Biochemist: The target is the anti-anti-sigma factor from Amycolatopsis xylanica.

Target sequence: MDFTMTKTEQAGIEVLTVIGDIDALSVTEFAEIVSAAVESTCDRPVKAFVLDMNSVSFCSVGGLDVLLTAQRKARSAGVHMAVTAGTPVMDRVLTLADPARTVAAYSDREHAVRQCALTTSMV

Starting nanobody, numbered sequentially along the chain: EVQLVESGGGLVQAGDSLRLSCTASGRTSSIFQTAWFRQAPGKEREFVSVINWLTRRTDYADSVRGRFSISADSAKNTVYLQMNSLKPEDTAVYYCAVNQIFRYGGGSRPENYDHWGQGTQVTVSS

Predicted starting complex, target first:
């Protein structure tokens, strides 16, 4: 099933929750949404957001490339992008695709939100 | 909860322009897409246009592409539909709608929208 996404706020941190599959058909739209989330966050008082991927069932190689590209864009823009990757699927694929651990990955949403709040308060 | 107020409908002649507005209030931060639909008497509600608040991507029904333009003003929580070169076939009640769940490929489907305005009448005389 192709992905759905919701946008919520938790403790002042925007959370984008992704559910379902990121495959060759949907990856371009996924990339556009994540890139736009970085740009939108750049214009907000709080320069961090969470991409909650703990309900992603499948993520293609293209989807992993989107995360790496978005992380580079976020770093350049002074935005902290925190990704949840607590499922075996996401943890394994990020470990292989991002051996330098450039993506800030956490096991759950609560931890990711807490770290976003700490990071933005440290200026 | 989200509330939507449409405005800008009216009676115009073929070839005229009209601009509709849809202003959202309440819990607007979770809105993902805003769309316009229309319904002529005795017909099914049909998709007109959609804008994604995050990406600013727009899409249009083939019947209005090139004549209608959708835009958003985030400071006012307002989406506009600029309708140019109006035809008698554009006569309908126009509804704005919002969703809080983005569904890949689902932006033109009325069943994917959670909140609806009351509608504004557009009448185009020949």
């Amino acid at each position: 099933m192709d992905f759905t996404m919701t946008k919520t706020e938790q403790a002042g941190i925007e959370v984008l929750t992704v559910i379902g599959d990121i495959d060759a058909l949907s990856v371009t739209e996924f990339a556009e949404i994540v890139s736009a989330a970085v740009e939108s966050t750049c214009d907000r008082p709080v320069k961090a957001f969470v991409l909650d991927m703990n309900s992603v069932s499948f993520c293609s190689v293209g989807g992993l490339d989107v995360l790496l590209t978005a992380q580079r864009k976020a770093r350049s823009a002074g935005v902290h992008m925190a990704v949840t990757a607590g499922t075996p699927v996401m943890d394994r694929v990020l470990t292989l695709a991002d051996p330098a651990r450039t993506v800030a990955a956490y096991s759950d949403r609560e931890h990711a939100v807490r770290q976003c709040a700490l990071t933005t308060s440290m200026v | 909860e989200v509330q939507l107020v449409e405005s800008g409908g009216g009676l115009v002649q073929a070839g005229d322009s009209l601009r509709l507005s849809c202003t959202a209030s309440g819990r607007t931060s979770s809105i993902f897409q805003t769309a316009w639909f229309r319904q002529a008497p005795g017909k099914e509600r049909e998709f007109v246009s959609v804008i994604n608040w995050l990406t600013r991507r727009t899409d249009y029904a083939d019947s209005v592409r090139g004549r209608f333009s959708i835009s958003a003003d985030s400071a006012k929580n307002t989406v506009y539909l600029q309708m140019n070169s109006l035809k008698p076939e554009d006569t309908a009640v126009y509804y704005c709608a919002v969703n809080q769940i983005f569904r890949y490929g689902g932006g033109s489907r009325p069943e994917n929208y959670d909140h609806w305005g009351q509608g504004t009448q557009v009448t185009v005389s020949s």

Structural biologist: All the structures and outcomes here are model predictions, and none has been checked by experiment.

Biochemist: What does Y104L, in the nanobody's CDR3, do?

Structural biologist: Predicted affinity rises, and this becomes the working design. Tyrosine lies against target D2, S26 and E29 and hydrogen-bonds to the backbone of F3 and L25. Leucine keeps the packing without those bonds, while binder S29 and I31 gain backbone hydrogen bonds to target K7. A smaller side chain may let the whole nanobody settle more comfortably.

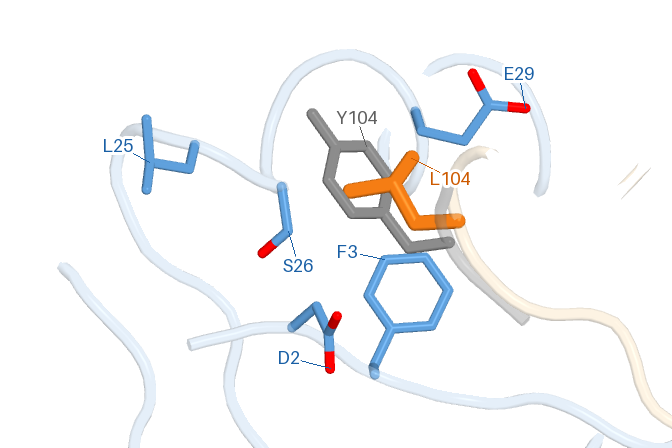
Y104L beside target D2, F3, L25, S26 and E29, with the old side chain gray, the new one orange and target residues blue. Only one of the repeated predictions is pictured each time, with dashes for its possible hydrogen bonds; the text follows the consensus of the predictions, so the two can differ.

Biochemist: And L54Y, in CDR2?

Structural biologist: It is strongly disfavored by the calculation. Leucine rests on target L16 and the helix residues A36 and A37. Tyrosine also reaches K7 and I33 and hydrogen-bonds to E14, but binder T55 loses its contact with A36. The ring may be too bulky for this spot, despite touching more of the target.

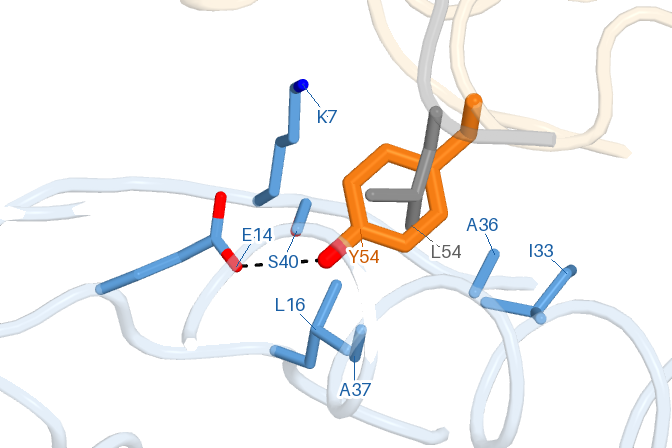
L54Y with target K7, E14, L16, I33, A36 and A37.

Biochemist: What about I31L, in CDR1?

Structural biologist: Predicted affinity is about the same, so isoleucine stays. The backbone hydrogen bond to target K7 fades to a glancing contact, while binder F32 picks up target I33 and binder L104 bonds to the backbone of F3. These shifts may offset one another.

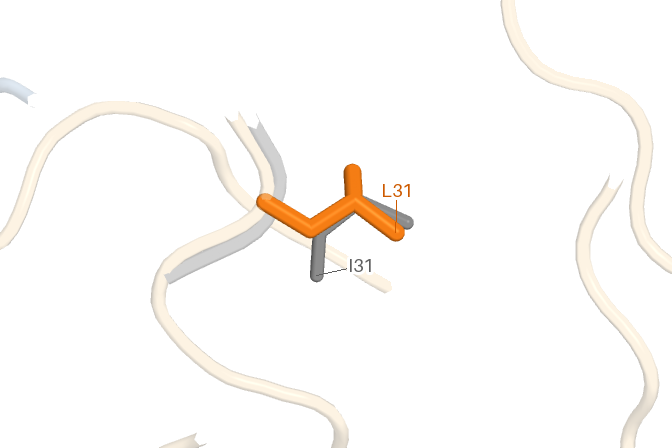
I31L, with no target residue close enough to be drawn.

Biochemist: How does its neighbor respond to F32H?

Structural biologist: That candidate is expected to be a much weaker binder. Phenylalanine lies across M5, T6 and K7 on a target strand. With histidine there is no reliable binding pose, so I cannot describe new contacts. The smaller, more polar ring probably replaces that hydrophobic cover poorly.

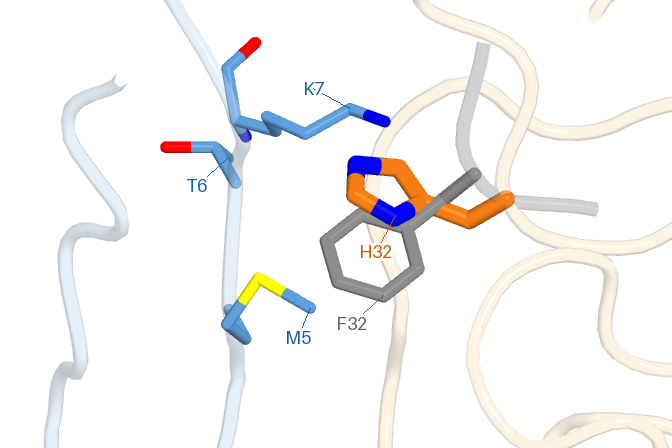
F32H with target M5, T6 and K7.

Biochemist: What happens with F102H, in CDR3?

Structural biologist: Predicted affinity falls sharply. Phenylalanine packs against target F3, M5, E29 and I33, and its backbone pairs with that of M5. Histidine keeps most of this and adds a hydrogen bond to E29, but loses F3. I infer that the new bond cannot make up for a smaller, less hydrophobic ring between M5 and I33.

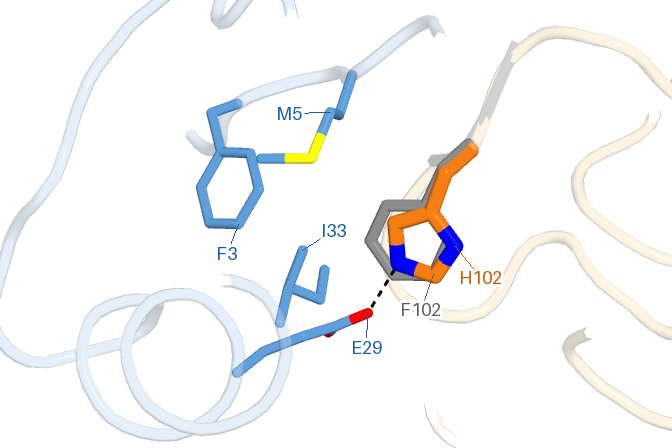
F102H with target F3, M5, E29 and I33.

Biochemist: And T55S, in CDR2?

Structural biologist: It is predicted to weaken binding greatly. Threonine sits against E32, I33 and A36 on the target helix, whereas serine only grazes A36. Both carry a hydroxyl, so threonine's extra methyl group probably supplies the close fit.

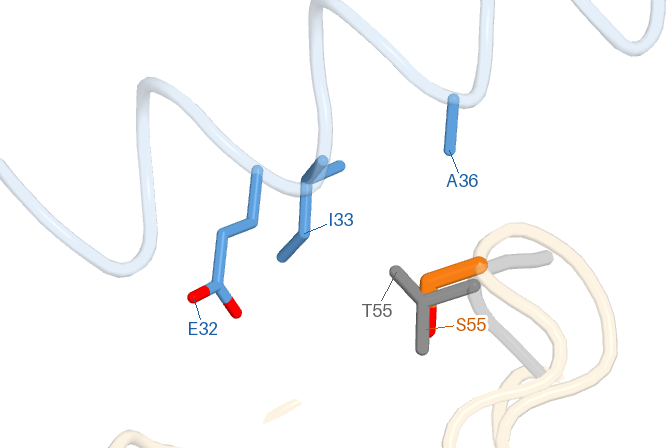
T55S with target E32, I33 and A36.

Biochemist: What does F102Y do?

Structural biologist: It is favored by the calculation and joins Y104L in the working design. Tyrosine preserves phenylalanine's packing against target F3, M5, E29 and I33 and the backbone bond to M5, and adds a hydrogen bond to E29. Histidine also bonds to E29, so that interaction seems to pay only when the larger, hydrophobic ring is retained.

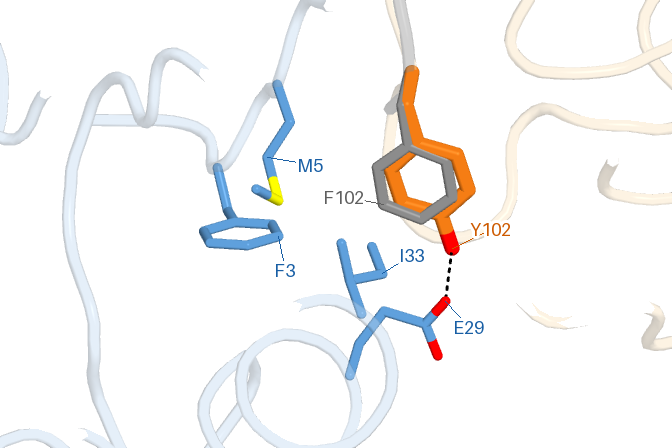
F102Y with target F3, M5, E29 and I33.

Biochemist: How about S29N, in CDR1?

Structural biologist: The calculation shows no real preference, and the working design keeps serine. Either residue makes a backbone hydrogen bond to target K7, an interaction that appears indifferent to this side-chain swap.

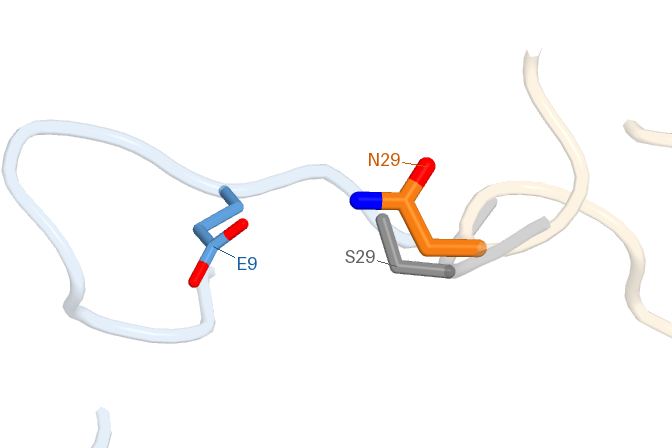
S29N near target E9.

Biochemist: Suppose S29N comes together with Q33N in CDR1 and Q100V in CDR3?

Structural biologist: The combination is predicted to strengthen binding, and all three mutations enter the working design. Binder N29 now only brushes target K7, E9 and E14, while binder S30 gains a hydrogen bond to the K7 backbone. Binder position 33 has no lasting target contact before or after, and V100, like the glutamine, just skims the strand around target M5 and T6. The effect may come through loop shape. S29N alone is neutral, but no single mutation can be credited.

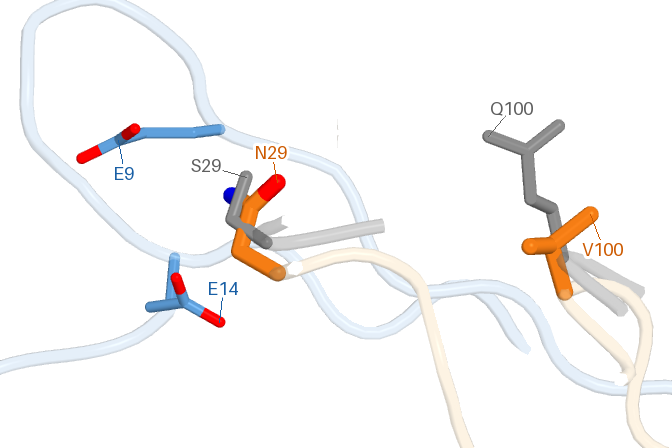
S29N and Q100V, with target E9 and E14.

Biochemist: What about F32K, V100I and I101Q together?

Structural biologist: Predicted affinity drops steeply, and no dependable pose emerges. In the working design, binder F32 covers target M5, T6, K7, L16 and I33, V100 lightly touches the strand, and I101 rests on target T4. Putting a charge on F32's largely hydrophobic patch is a plausible cause, in keeping with F32H, but the three effects cannot be separated.

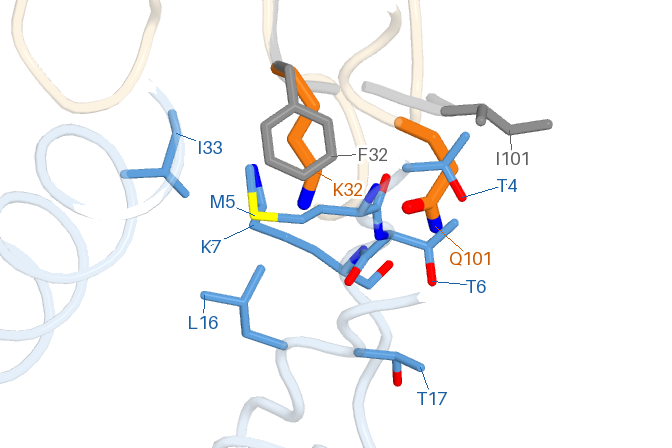
F32K and I101Q laid onto the earlier design's pose, with target T4, M5, T6, K7, L16 and I33.

Biochemist: And I101P on its own?

Structural biologist: The calculation disfavors it heavily. Isoleucine's contact with target T4 gives way to faint contacts with M5 and T6, and binder F32 loses target I33. Proline also restricts the backbone, which could distort CDR3 just where binder Y102 pairs with the target strand.

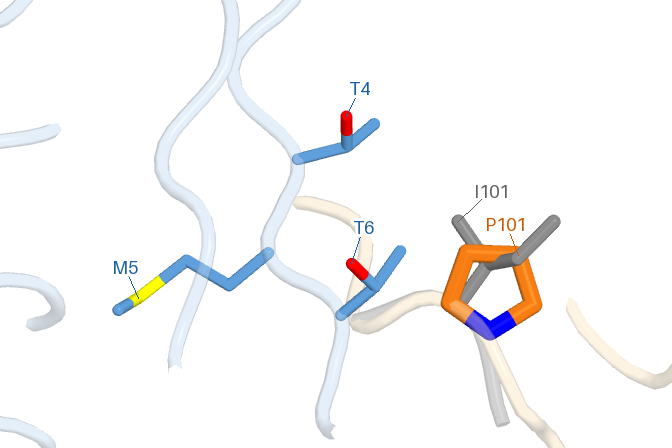
I101P with target T4, M5 and T6.

Biochemist: What does G106F do, further along CDR3?

Structural biologist: It is expected to make a far weaker binder. Glycine is only marginally in contact with target E29, and phenylalanine finds no stable partner. Elsewhere, binder S30 loses its bond to target K7, and F32 loses target I33. The loop may need glycine's flexibility, though the local contacts do not explain so large an effect.

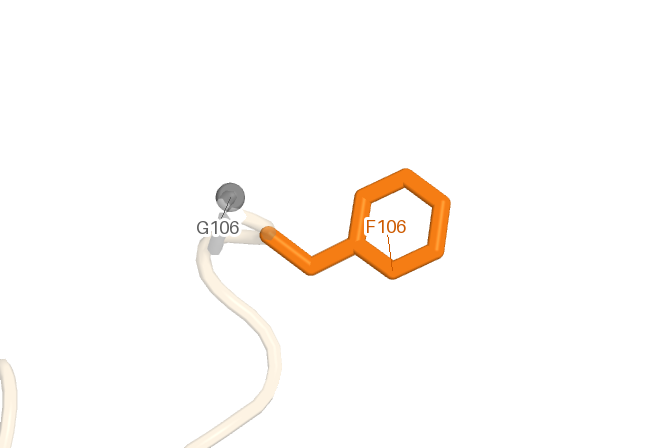
G106F, with no target residue near enough to be shown.

Biochemist: How does the combination of S30E, R57Y and L104N fare?

Structural biologist: Predicted affinity falls. In CDR1, E30 lacks serine's hydrogen bond to the target K7 backbone. In CDR2, Y57 gives up arginine's salt bridge to target E32 and gains nothing steady. Binder N104 hydrogen-bonds to target D2 and the F3 backbone, but loses leucine's packing against L25 and S26. Any of these losses could contribute.

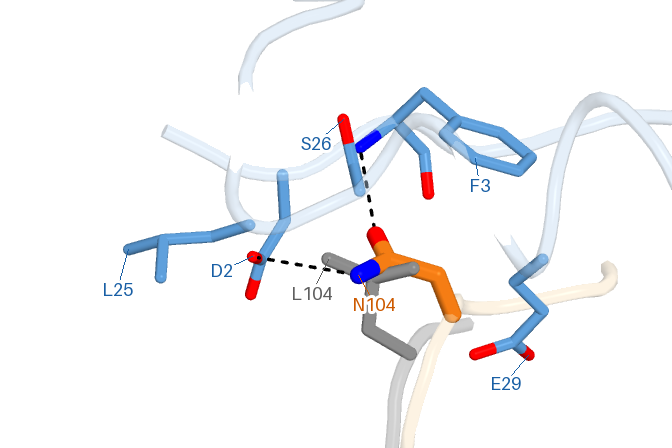
L104N with target D2, F3, L25, S26 and E29.

Biochemist: And I31V?

Structural biologist: Predicted affinity is essentially unchanged, and isoleucine is retained. Valine keeps the backbone hydrogen bond to target K7. Given that leucine is also neutral, the exact shape of this aliphatic side chain seems to matter little.

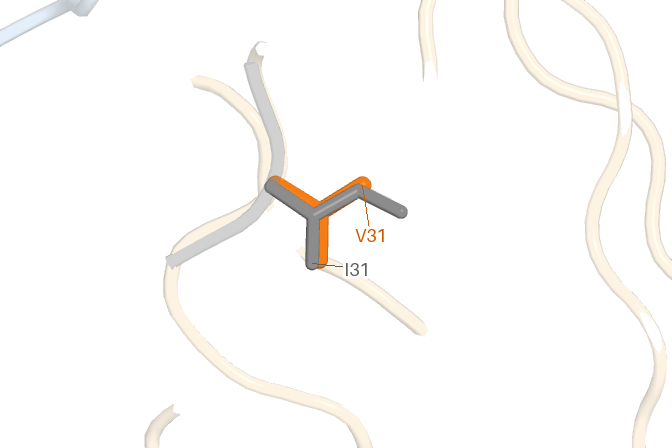
I31V, with no target residue within drawing range.

Biochemist: What happens with L104F?

Structural biologist: It is predicted to weaken binding. Phenylalanine keeps leucine's contacts with target F3, L25, S26 and E29, and adds D2 and a backbone bond to F3. In CDR1, however, S30 loses its bond to target K7, and F32 loses target L16 and I33. As with the original tyrosine, a ring here may gain local contacts at the expense of CDR1's fit.

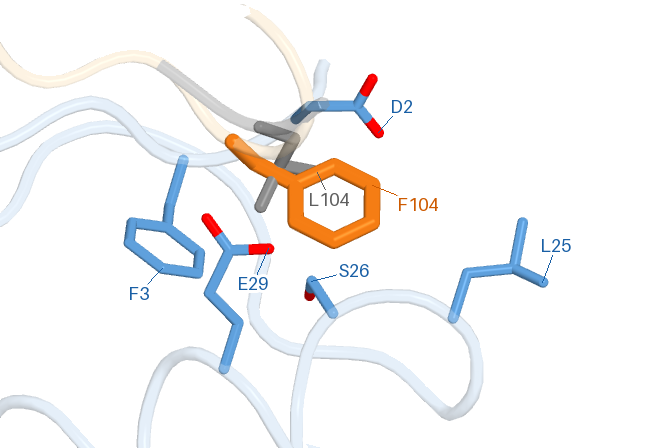
L104F with target D2, F3, L25, S26 and E29.

Biochemist: What about L54K?

Structural biologist: It is strongly disfavored by the calculation. Leucine now packs against target I33, A36 and A37, whereas lysine brings a positive charge close to target K7, which probably repels it. Binder I31 and F32 both lose their contacts with K7, and T55 loses target A36. Together with L54Y, this suggests a site suited to a modest, nonpolar side chain.

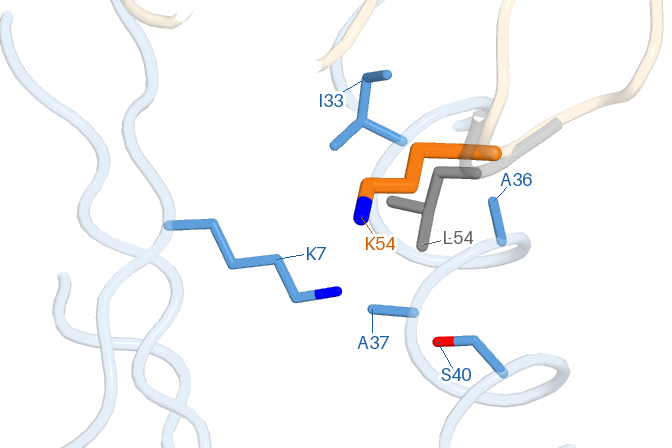
L54K with target K7, I33, A36 and A37.

Biochemist: Which design comes out best overall?

Structural biologist: The one carrying S29N, Q33N, Q100V, F102Y and Y104L. It has a confidently modelled interface and is expected to be a much stronger binder than the starting nanobody.

Final sequence: EVQLVESGGGLVQAGDSLRLSCTASGRTNSIFNTAWFRQAPGKEREFVSVINWLTRRTDYADSVRGRFSISADSAKNTVYLQMNSLKPEDTAVYYCAVNVIYRLGGGSRPENYDHWGQGTQVTVSS

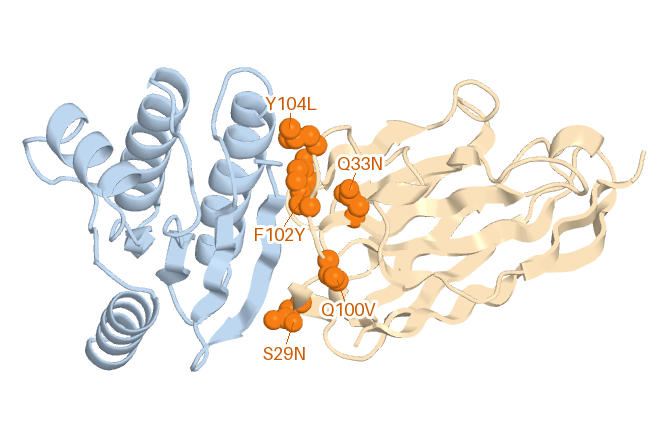
The whole final complex, with the target pale blue, the binder pale orange and the side chains that differ from the start as orange spheres.

Biochemist: So what does this target want from a binder?

Structural biologist: The predictions favor hydrophobic cover across its N-terminal strand and the neighboring helix, with two aromatic anchors. Binder F32 spans target M5, T6, K7, L16 and I33. Binder Y102 packs against target M5 and I33, pairs with the M5 backbone and hydrogen-bonds to E29.

Around those anchors, the calculation prefers aliphatic or compact side chains: leucine at 54 against target I33, A36 and A37, threonine at 55 against A36, isoleucine at 101 against T4, and leucine at 104 against F3, L25, S26 and E29. Binder S30 and I31 hold target K7 through backbone hydrogen bonds, and R57 forms a salt bridge with target E32, although S30 and R57 are never changed alone. Binder position 29 tolerates serine or asparagine, and 31 accepts isoleucine, leucine or valine.

The predictions argue against histidine at either anchor, rings at 54 or 104, a positive charge at 54, serine at 55, proline at 101 and a bulky replacement for G106. Extra contacts at one position appear to help only if the rest of the interface stays well seated.